The target is a DUF302 domain-containing protein from a Dehalococcoidia bacterium.

Target sequence, possibly one domain of the protein: MSASSVEERPFALRRTASFDFIEGLNRTKEALREQGFDIATTLDASGALGHTCTILGVCDGDLLRRALEAHPDAGALLPCSVAVHASGDGIVVEAVDPTATLGGVGNEELTAIAAEVRERLANALARIPAGSR

The site includes a helix on which hydrophobic Phe21 and Ile22 lie near Glu23, Asn26, Arg27 and Glu30. It extends over Thr42 and Asp44 on a strand, nearby Ser46, and loops bearing Asp20, Gly50, His51 and Asp89.

The starting design is a helical minibinder of 88 residues: SEYLEEAKELFRRYLKRQAERSKGKDYLKKQIDAIDTDQDAEIFINALVFEQRRKGKPLKLSDGERDALRSFILSEAAQLRAALAAAQ

A model of the two together, with the target as the first chain:
């Protein structure tokens, strides 16, 4: 496993890749599904921003169940957001760092869940191909 | 209508580029399967419109032309999926 292409931000993990937007979005979805996530929601944020951006809500049933059992208000922090936006001739992918959200609650089980999800998100972003040459 | 035909041609070029970059039918099929719903088509249209605006070549589509483009994209994707399935 390699996360070396993934940049850590204060509340997000960030990856760039050299794809046109639609190919990059599809590659991102594939990488997330390979890590066991479902794409629970899709928001086309382009109209609101004036540039191309899609925000994905990713989760799985086991993750959701465990988080809500640990703290019933955890639903306000799920699903985990992954934003894909056009940047020049490529894309930027930014996934929420769940240790900054779920981990911020102060609940020990949510902290453990956040670490598991962060690792899966980092793996997904790292597996997105670098793109064209 | 000039903008609608240009937009259709840009979509066809996108499909051709995906086919050329794929070393097998599986990748092309995955890309086409990703264009399945009205929302999938709308995401493509927005990406196209904003990219062309960024390049200084805005596509000035009326609401009706946008609807026609959505239907065109979905129809083309469905036809290609059917053709790929039949070639098995």
């Amino acid at each position: 496993m390699s996360a070396s292409s993934v940049e850590e931000r204060p509340f997000a993990l960030r990856r760039t890749a050299s794809f046109d937007f639609i190919e990059g979005l599809n590659r991102t979805k594939e990488a997330l599904r390979e890590q066991g996530f479902d794409i629970a929601t899709t928001l086309d944020a382009s109209g609101a921003l004036g540039h191309t951006c899609t925000i994905l809500g990713v989760c799985d049933g086991d993750l959701l169940r465990r988080a809500l059992e640990a703290h019933p208000d955890a639903g306000a922090l799920l699903p985990c957001s992954v934003a894909v936006h056009a940047s020049g001739d490529g894309i930027v992918v930014e996934a929420v760092d769940p240790t900054a959200t779920l981990g911020g609650v102060g609940n020990e089980e949510l902290t453990a869940i956040a670490a598991e999800v962060r690792e899966r998100l980092a793996n997904a972003l790292a597996r997105i191909p670098a793109g064209s040459r | 209508s000039e903008y609608l035909e240009e937009a259709k041609e840009l979509f066809r070029r996108y499909l051709k580029r995906q086919a050329e970059r794929s070393k097998g039918k599986d990748y092309l099929k995955k890309q086409i399967d990703a264009i399945d719903t009205d929302q999938d088509a709308e995401i493509f249209i927005n990406a196209l419109v904003f990219e062309q605006r960024r390049k200084g070549k805005p596509l000035k589509l009326s609401d009706g032309e946008r609807d026609a483009l959505r239907s065109f994209i979905l129809s083309e994707a469905a036809q290609l999926r059917a053709a790929l399935a039949a070639a098995q």

All structures, and all judgments of whether binding rises, falls or holds, come from computation rather than measurement. Each variant introduces replacements into the working design, meaning the best binder so far, and is compared with it.

Variant 1 has glutamate in place of Ile43 and threonine in place of Arg54, both on helix 3, and is predicted to be strongly deleterious. Ile43 originally rests against target Asp44, while Arg54 forms a salt bridge with target Asp89. The variant cannot be placed reliably on the target, so its contacts are unknown. A carboxylate beside Asp44 would plausibly be repelled, and threonine cannot keep the salt bridge.

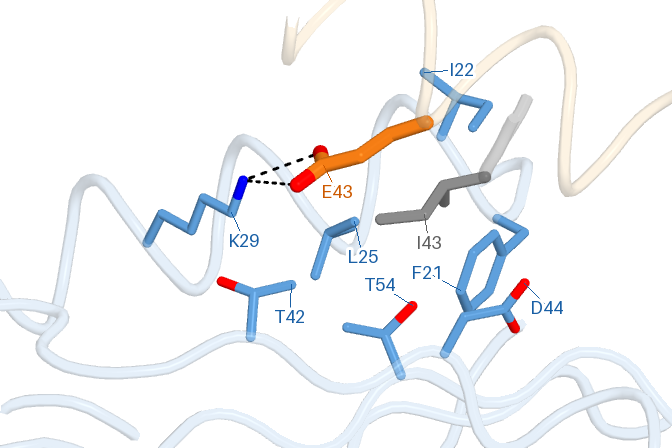
Glutamate (orange, new) in place of Ile43 (gray, old), with target residues including Ile22, Thr42 and Asp44 in blue. These views use one predicted model apiece and draw its polar contacts as dashes; a bond that most other predictions lack is treated as absent in the text.

With histidine in place of Gln31 and tyrosine in place of Asn46, variant 2 is expected to be a far weaker binder. Gln31 on helix 2 hydrogen-bonds to target Asn26, and Asn46 on helix 3 to target Asp44. Rings may fit poorly where these amides sit, although there is no dependable model of the new complex.

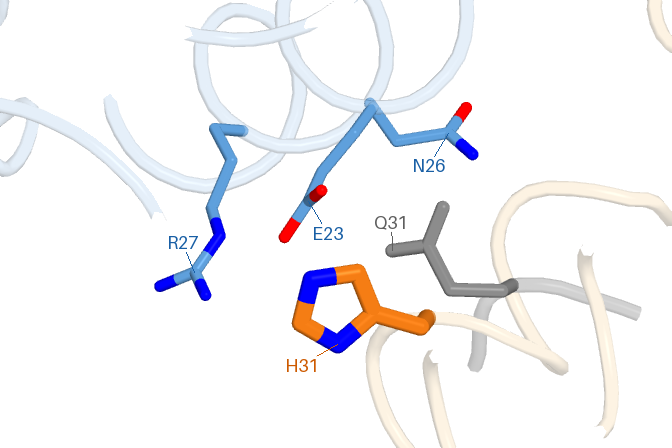
Histidine in place of Gln31, with target Glu23, Asn26 and Arg27.

Variant 3 combines asparagine in place of Gln18, glutamate in place of Gln39 and lysine in place of Asp40, a set expected to hurt greatly. Gln18 and Asp40 only graze the target, whereas Gln39 on helix 3 lies against target Thr42 and hydrogen-bonds to its backbone. The new arrangement is uncertain, but if glutamine donates that bond, glutamate could not do the same.

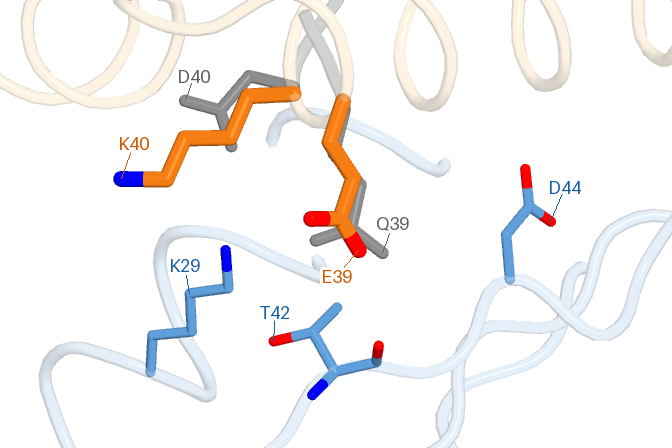
Glutamate in place of Gln39 and lysine in place of Asp40, overlaid on the earlier pose, with target Lys29, Thr42 and Asp44.

Variant 4 alters helix 2, with glutamate in place of Asp26, arginine in place of Tyr27 and glutamine in place of Lys29, and is predicted to be beneficial. Tyr27 hydrogen-bonds to target Glu23 and Arg27. The new arginine still lies against target Arg27, despite their like charges, and forms a salt bridge with target Glu30, which binder Lys30 gives up. Positions 26 and 29 make no lasting contact before or after. The new ion pair may contribute, but no replacement is tested alone. All three enter the working design.

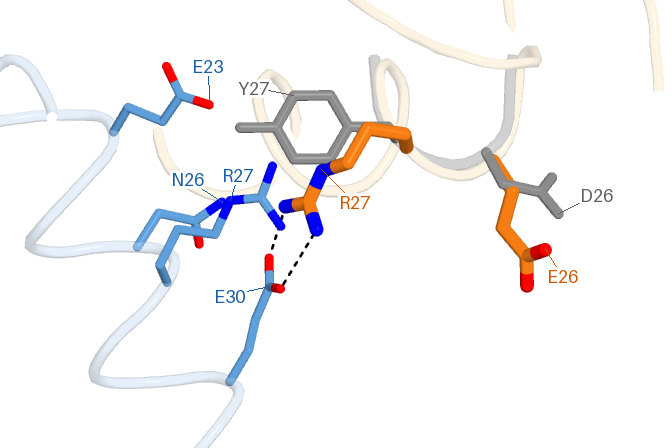
Arginine in place of Tyr27 and glutamate in place of Asp26, with target Glu23, Asn26, Arg27 and Glu30.

Tryptophan in place of Tyr14, histidine in place of Gln39 and tyrosine in place of Asn46 give variant 5, expected to bind much more weakly. Tyr14 on helix 1 leans on target Ile22, and the two amides bond to target Thr42 and Asp44. No convincing complex emerges, perhaps because larger side chains crowd these contacts.

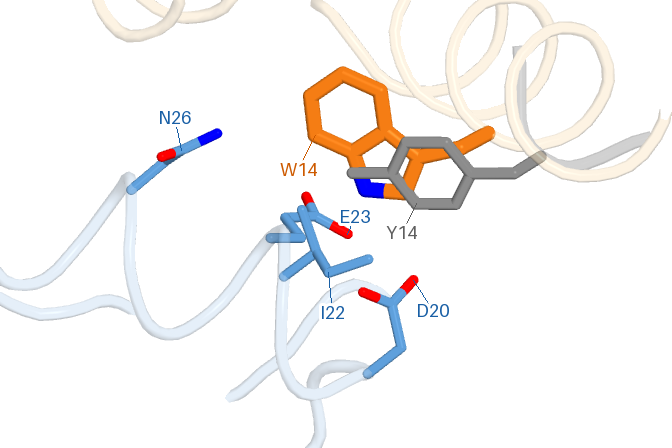
Tryptophan in place of Tyr14, with target Asp20, Ile22, Glu23 and Asn26.

Variant 6 carries arginine in place of Glu42, serine in place of Phe44 and threonine in place of Arg54, and is predicted to be highly deleterious. Glu42 only brushes target Asp44, but Phe44, also on helix 3, covers target Ile22. Serine would remove that hydrophobic surface, and threonine the pairing with target Asp89. Either loss could matter, since the variant's position is unresolved.

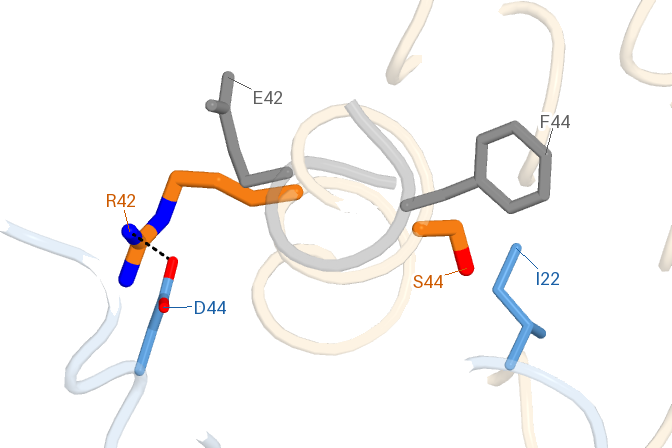
Serine in place of Phe44 and arginine in place of Glu42, with target Ile22 and Asp44.

In variant 7, methionine in place of Phe44, histidine in place of Asn46 and glutamine in place of Arg54 are expected to hurt severely. The original residues engage target Ile22, Asp44 and Asp89, respectively, and the new contacts cannot be assigned. Keeping a broadly hydrophobic or polar character at each position appears insufficient when shape and charge change.

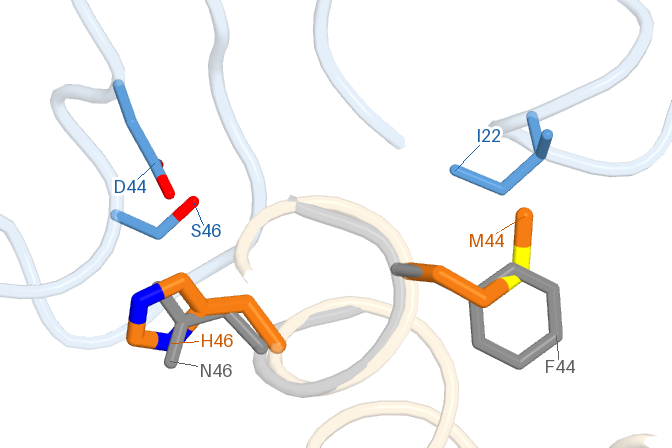
Histidine in place of Asn46 and methionine in place of Phe44, overlaid on the earlier pose, with target Ile22, Asp44 and Ser46.

Variant 8, with glutamate in place of Ala68 and alanine in place of Ser71, is predicted to be neutral. Neither helix 4 position touches the target consistently in either design, which probably explains the tolerance. The working design is unchanged.

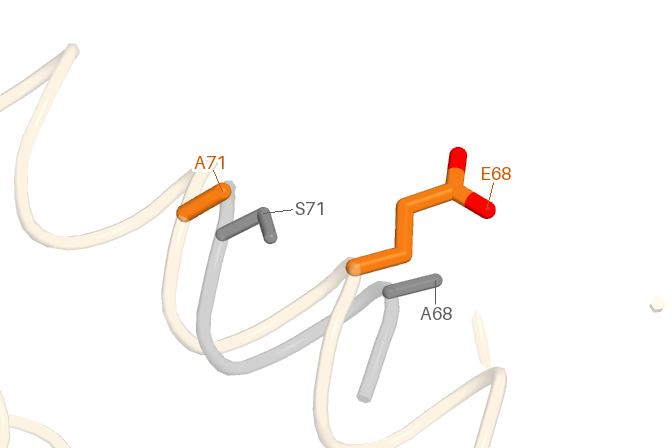
Glutamate in place of Ala68 and alanine in place of Ser71, with no target residue near enough to draw.

Variant 9 has asparagine in place of Lys30 and threonine in place of Phe50, and is expected to be a weaker binder. Binder position 30 skims target Asn26 and Glu30 with either side chain. The Phe50 ring on helix 3 spans target Ser46, Gly50 and His51, whereas threonine reaches only His51. Binder Glu51 also leaves the vicinity of target Asp89, and Arg54 loses its salt bridge there, suggesting that the broad ring helps seat this part of the helix.

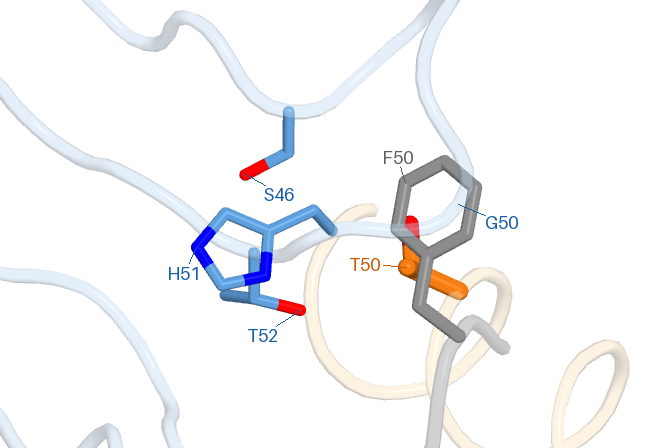
Threonine in place of Phe50, with target Ser46, Gly50, His51 and Thr52.

Arginine in place of Gln39 and threonine in place of Glu51, in variant 10, are predicted to be strongly deleterious. Glu51 lies near target Asp89, so removing its charge should ease repulsion. Any such relief may be outweighed by a long, charged arginine disturbing the fit at target Thr42, although the model is too uncertain to show this.

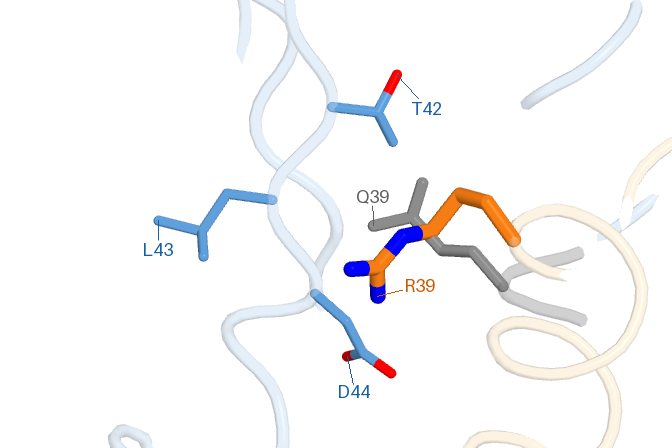
Arginine in place of Gln39, with target Thr42, Leu43 and Asp44.

Variant 11 puts lysine in place of Arg21 and tyrosine in place of binder Arg27, and is expected to hurt. In a binder loop, Arg21 only lightly meets target Glu23 and Ser132, while lysine forms a salt bridge with Glu23. Tyrosine hydrogen-bonds to that same glutamate, and the salt bridge with target Glu30 passes back to binder Lys30. These contacts look reasonable and do not explain the decline, though together with variant 4 the result suggests a preference for arginine at binder position 27.

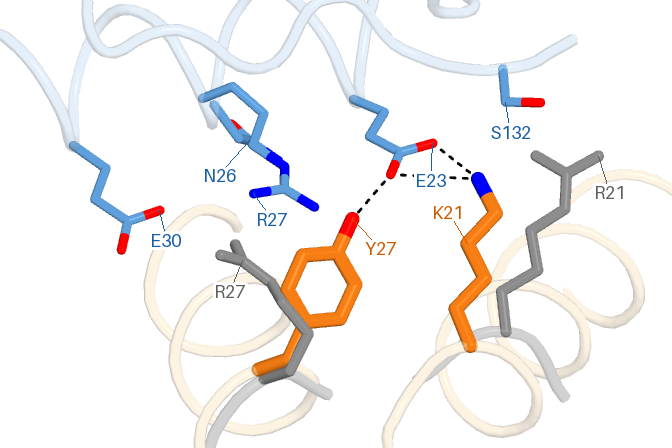
Tyrosine in place of binder Arg27 and lysine in place of Arg21, with target Glu23, Arg27, Glu30 and Ser132.

With leucine in place of Arg21, glutamate in place of binder Arg27 and histidine in place of Ile43, variant 12 is expected to be a far weaker binder. It removes positive charge near target Glu23, reverses the charge facing target Glu30 and puts a polar ring where isoleucine meets target Asp44. Any of these could explain why it finds no well-defined position.

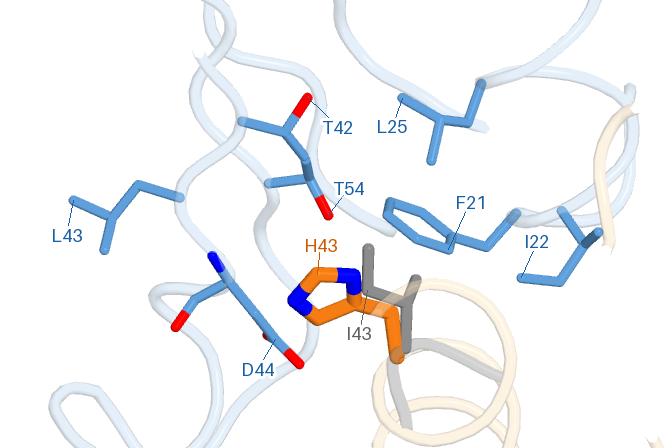
Histidine in place of Ile43, overlaid on the earlier pose, with target residues including Ile22, Thr42 and Asp44.

Variant 13 has tryptophan in place of Phe44 and aspartate in place of Arg54, a pair predicted to be neutral. Tryptophan preserves the contact with target Ile22, while aspartate gives up the salt bridge to target Asp89 and finds no steady partner. Binder Ala47 loses contact with target Phe21, and binder Glu51 no longer sits near Asp89. The salt bridge thus seems dispensable here, although gains and losses may cancel. Neither replacement is kept.

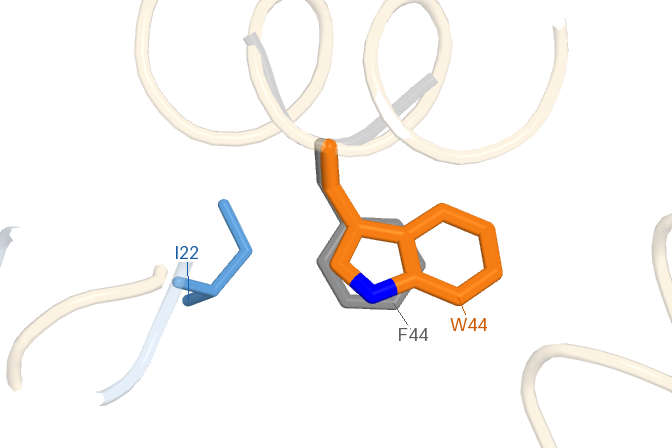
Tryptophan in place of Phe44, with target Ile22.

In variant 14, alanine in place of Gln18 and lysine in place of Arg53 are expected to help. Gln18 on helix 1 grazes target Asp20 and Glu23, but alanine makes no sustained contact, nor does either residue at position 53. Nearby, binder Tyr14 settles against target Asp20 and gains hydrogen bonds to it and to the Glu23 backbone, while binder Gln31 and Ala34 lose their packing against target Asn26. The smaller alanine may make room for the tyrosine, though its effect is not isolated. Both replacements are carried forward.

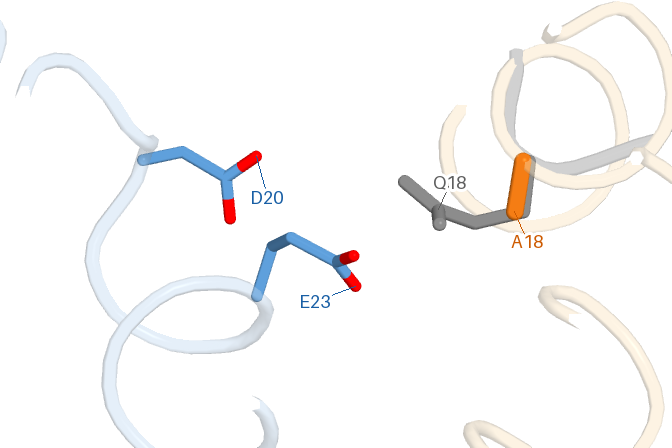
Alanine in place of Gln18, with target Asp20 and Glu23.

Variant 15, with methionine in place of Phe44 and glutamate in place of Asn46, is predicted to be severely deleterious. Asn46 hydrogen-bonds to target Asp44 and rests against target Ser46. No trustworthy complex is obtained, but glutamate would plausibly repel Asp44, and flexible methionine may cover target Ile22 less well than a ring.

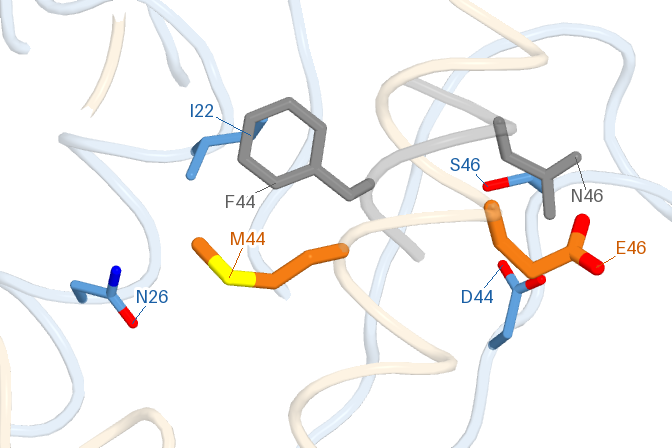
Glutamate in place of Asn46 and methionine in place of Phe44, with target Ile22, Asn26, Asp44 and Ser46.

Leucine in place of Gln31 and glutamate in place of Ala68 give variant 16, expected to be a stronger binder. Gln31 hydrogen-bonds to target Glu23 and Asn26, whereas leucine makes only glancing contact with target Ile22 and Asn26. Position 68 still has no steady partner, as in variant 8. A nonpolar neighbour may suit Ile22, but the contacts do not clearly account for the gain. Both replacements join the working design.

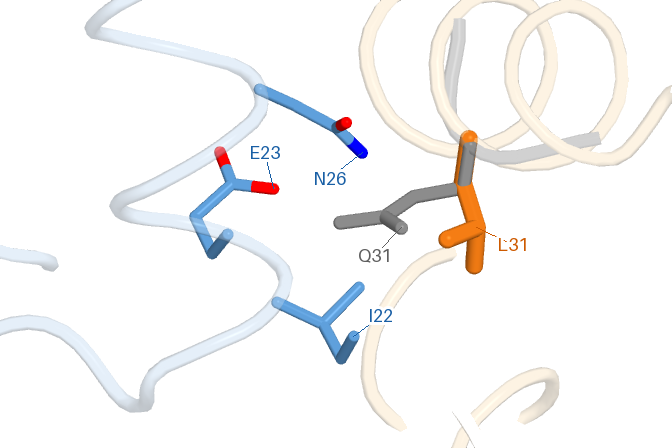
Leucine in place of Gln31, with target Ile22, Glu23 and Asn26.

Variant 17 combines glutamine in place of Tyr14, aspartate in place of Lys30 and glutamate in place of Ala87, and is expected to hurt greatly. Tyr14 engages target Asp20, Ile22 and Glu23, Lys30 lies against target Glu30, and Ala87 on helix 4 has no regular contact. The variant's placement is unreliable, with loss of the ring and repulsion from Glu30 both possible causes.

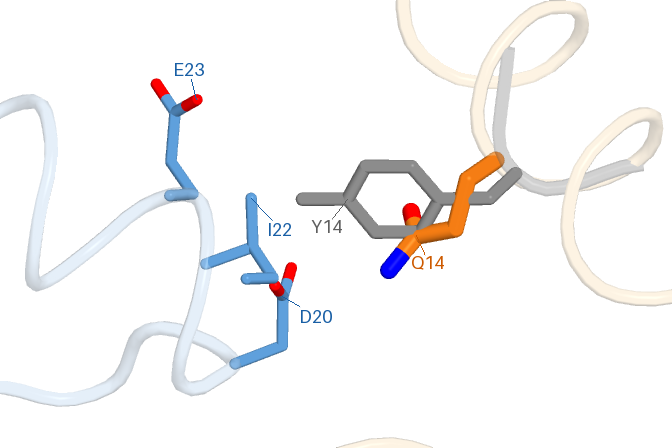
Glutamine in place of Tyr14, overlaid on the earlier pose, with target Asp20, Ile22 and Glu23.

The best design overall is variant 16, predicted to bind far better than the starting design through a confidently modelled interface. It differs from the start by Ala18, Glu26, Arg27, Gln29, Leu31, Lys53 and Glu68.

Final sequence: SEYLEEAKELFRRYLKRAAERSKGKERLQKLIDAIDTDQDAEIFINALVFEQKRKGKPLKLSDGERDELRSFILSEAAQLRAALAAAQ

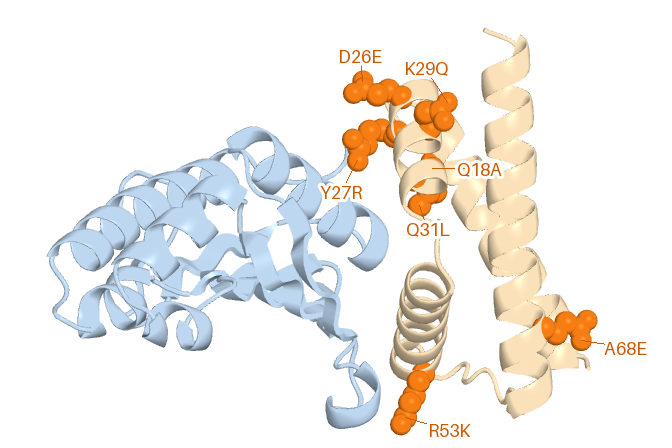
The final complex, with the target pale blue, the binder pale orange and side chains that differ from the start as orange spheres.

The predictions favor a binder whose helix 3 offers amides at positions 39 and 46 for the target's Thr42 backbone and Asp44, with an aliphatic residue at 43. They also favor aromatic rings at 44 and 50, covering target Ile22 and the Gly50–His51 loop, while the small Ala47 fits against target Phe21 and Ile22. Along the target helix, the preferred arrangement has binder Tyr14 with a small neighbour at 18, leucine at 31, and basic residues at 21, 27 and 30 facing target Asp20, Glu23 and Glu30. The Arg54 salt bridge and binder positions 68 and 71 appear more tolerant. Because replacements always come in groups, these individual preferences remain inferences. With that caution, the predictions argue against acids facing target Asp44 or Glu30, bulky or charged substitutes for the amides at 39 and 46, and loss of the rings at 14, 44 and 50.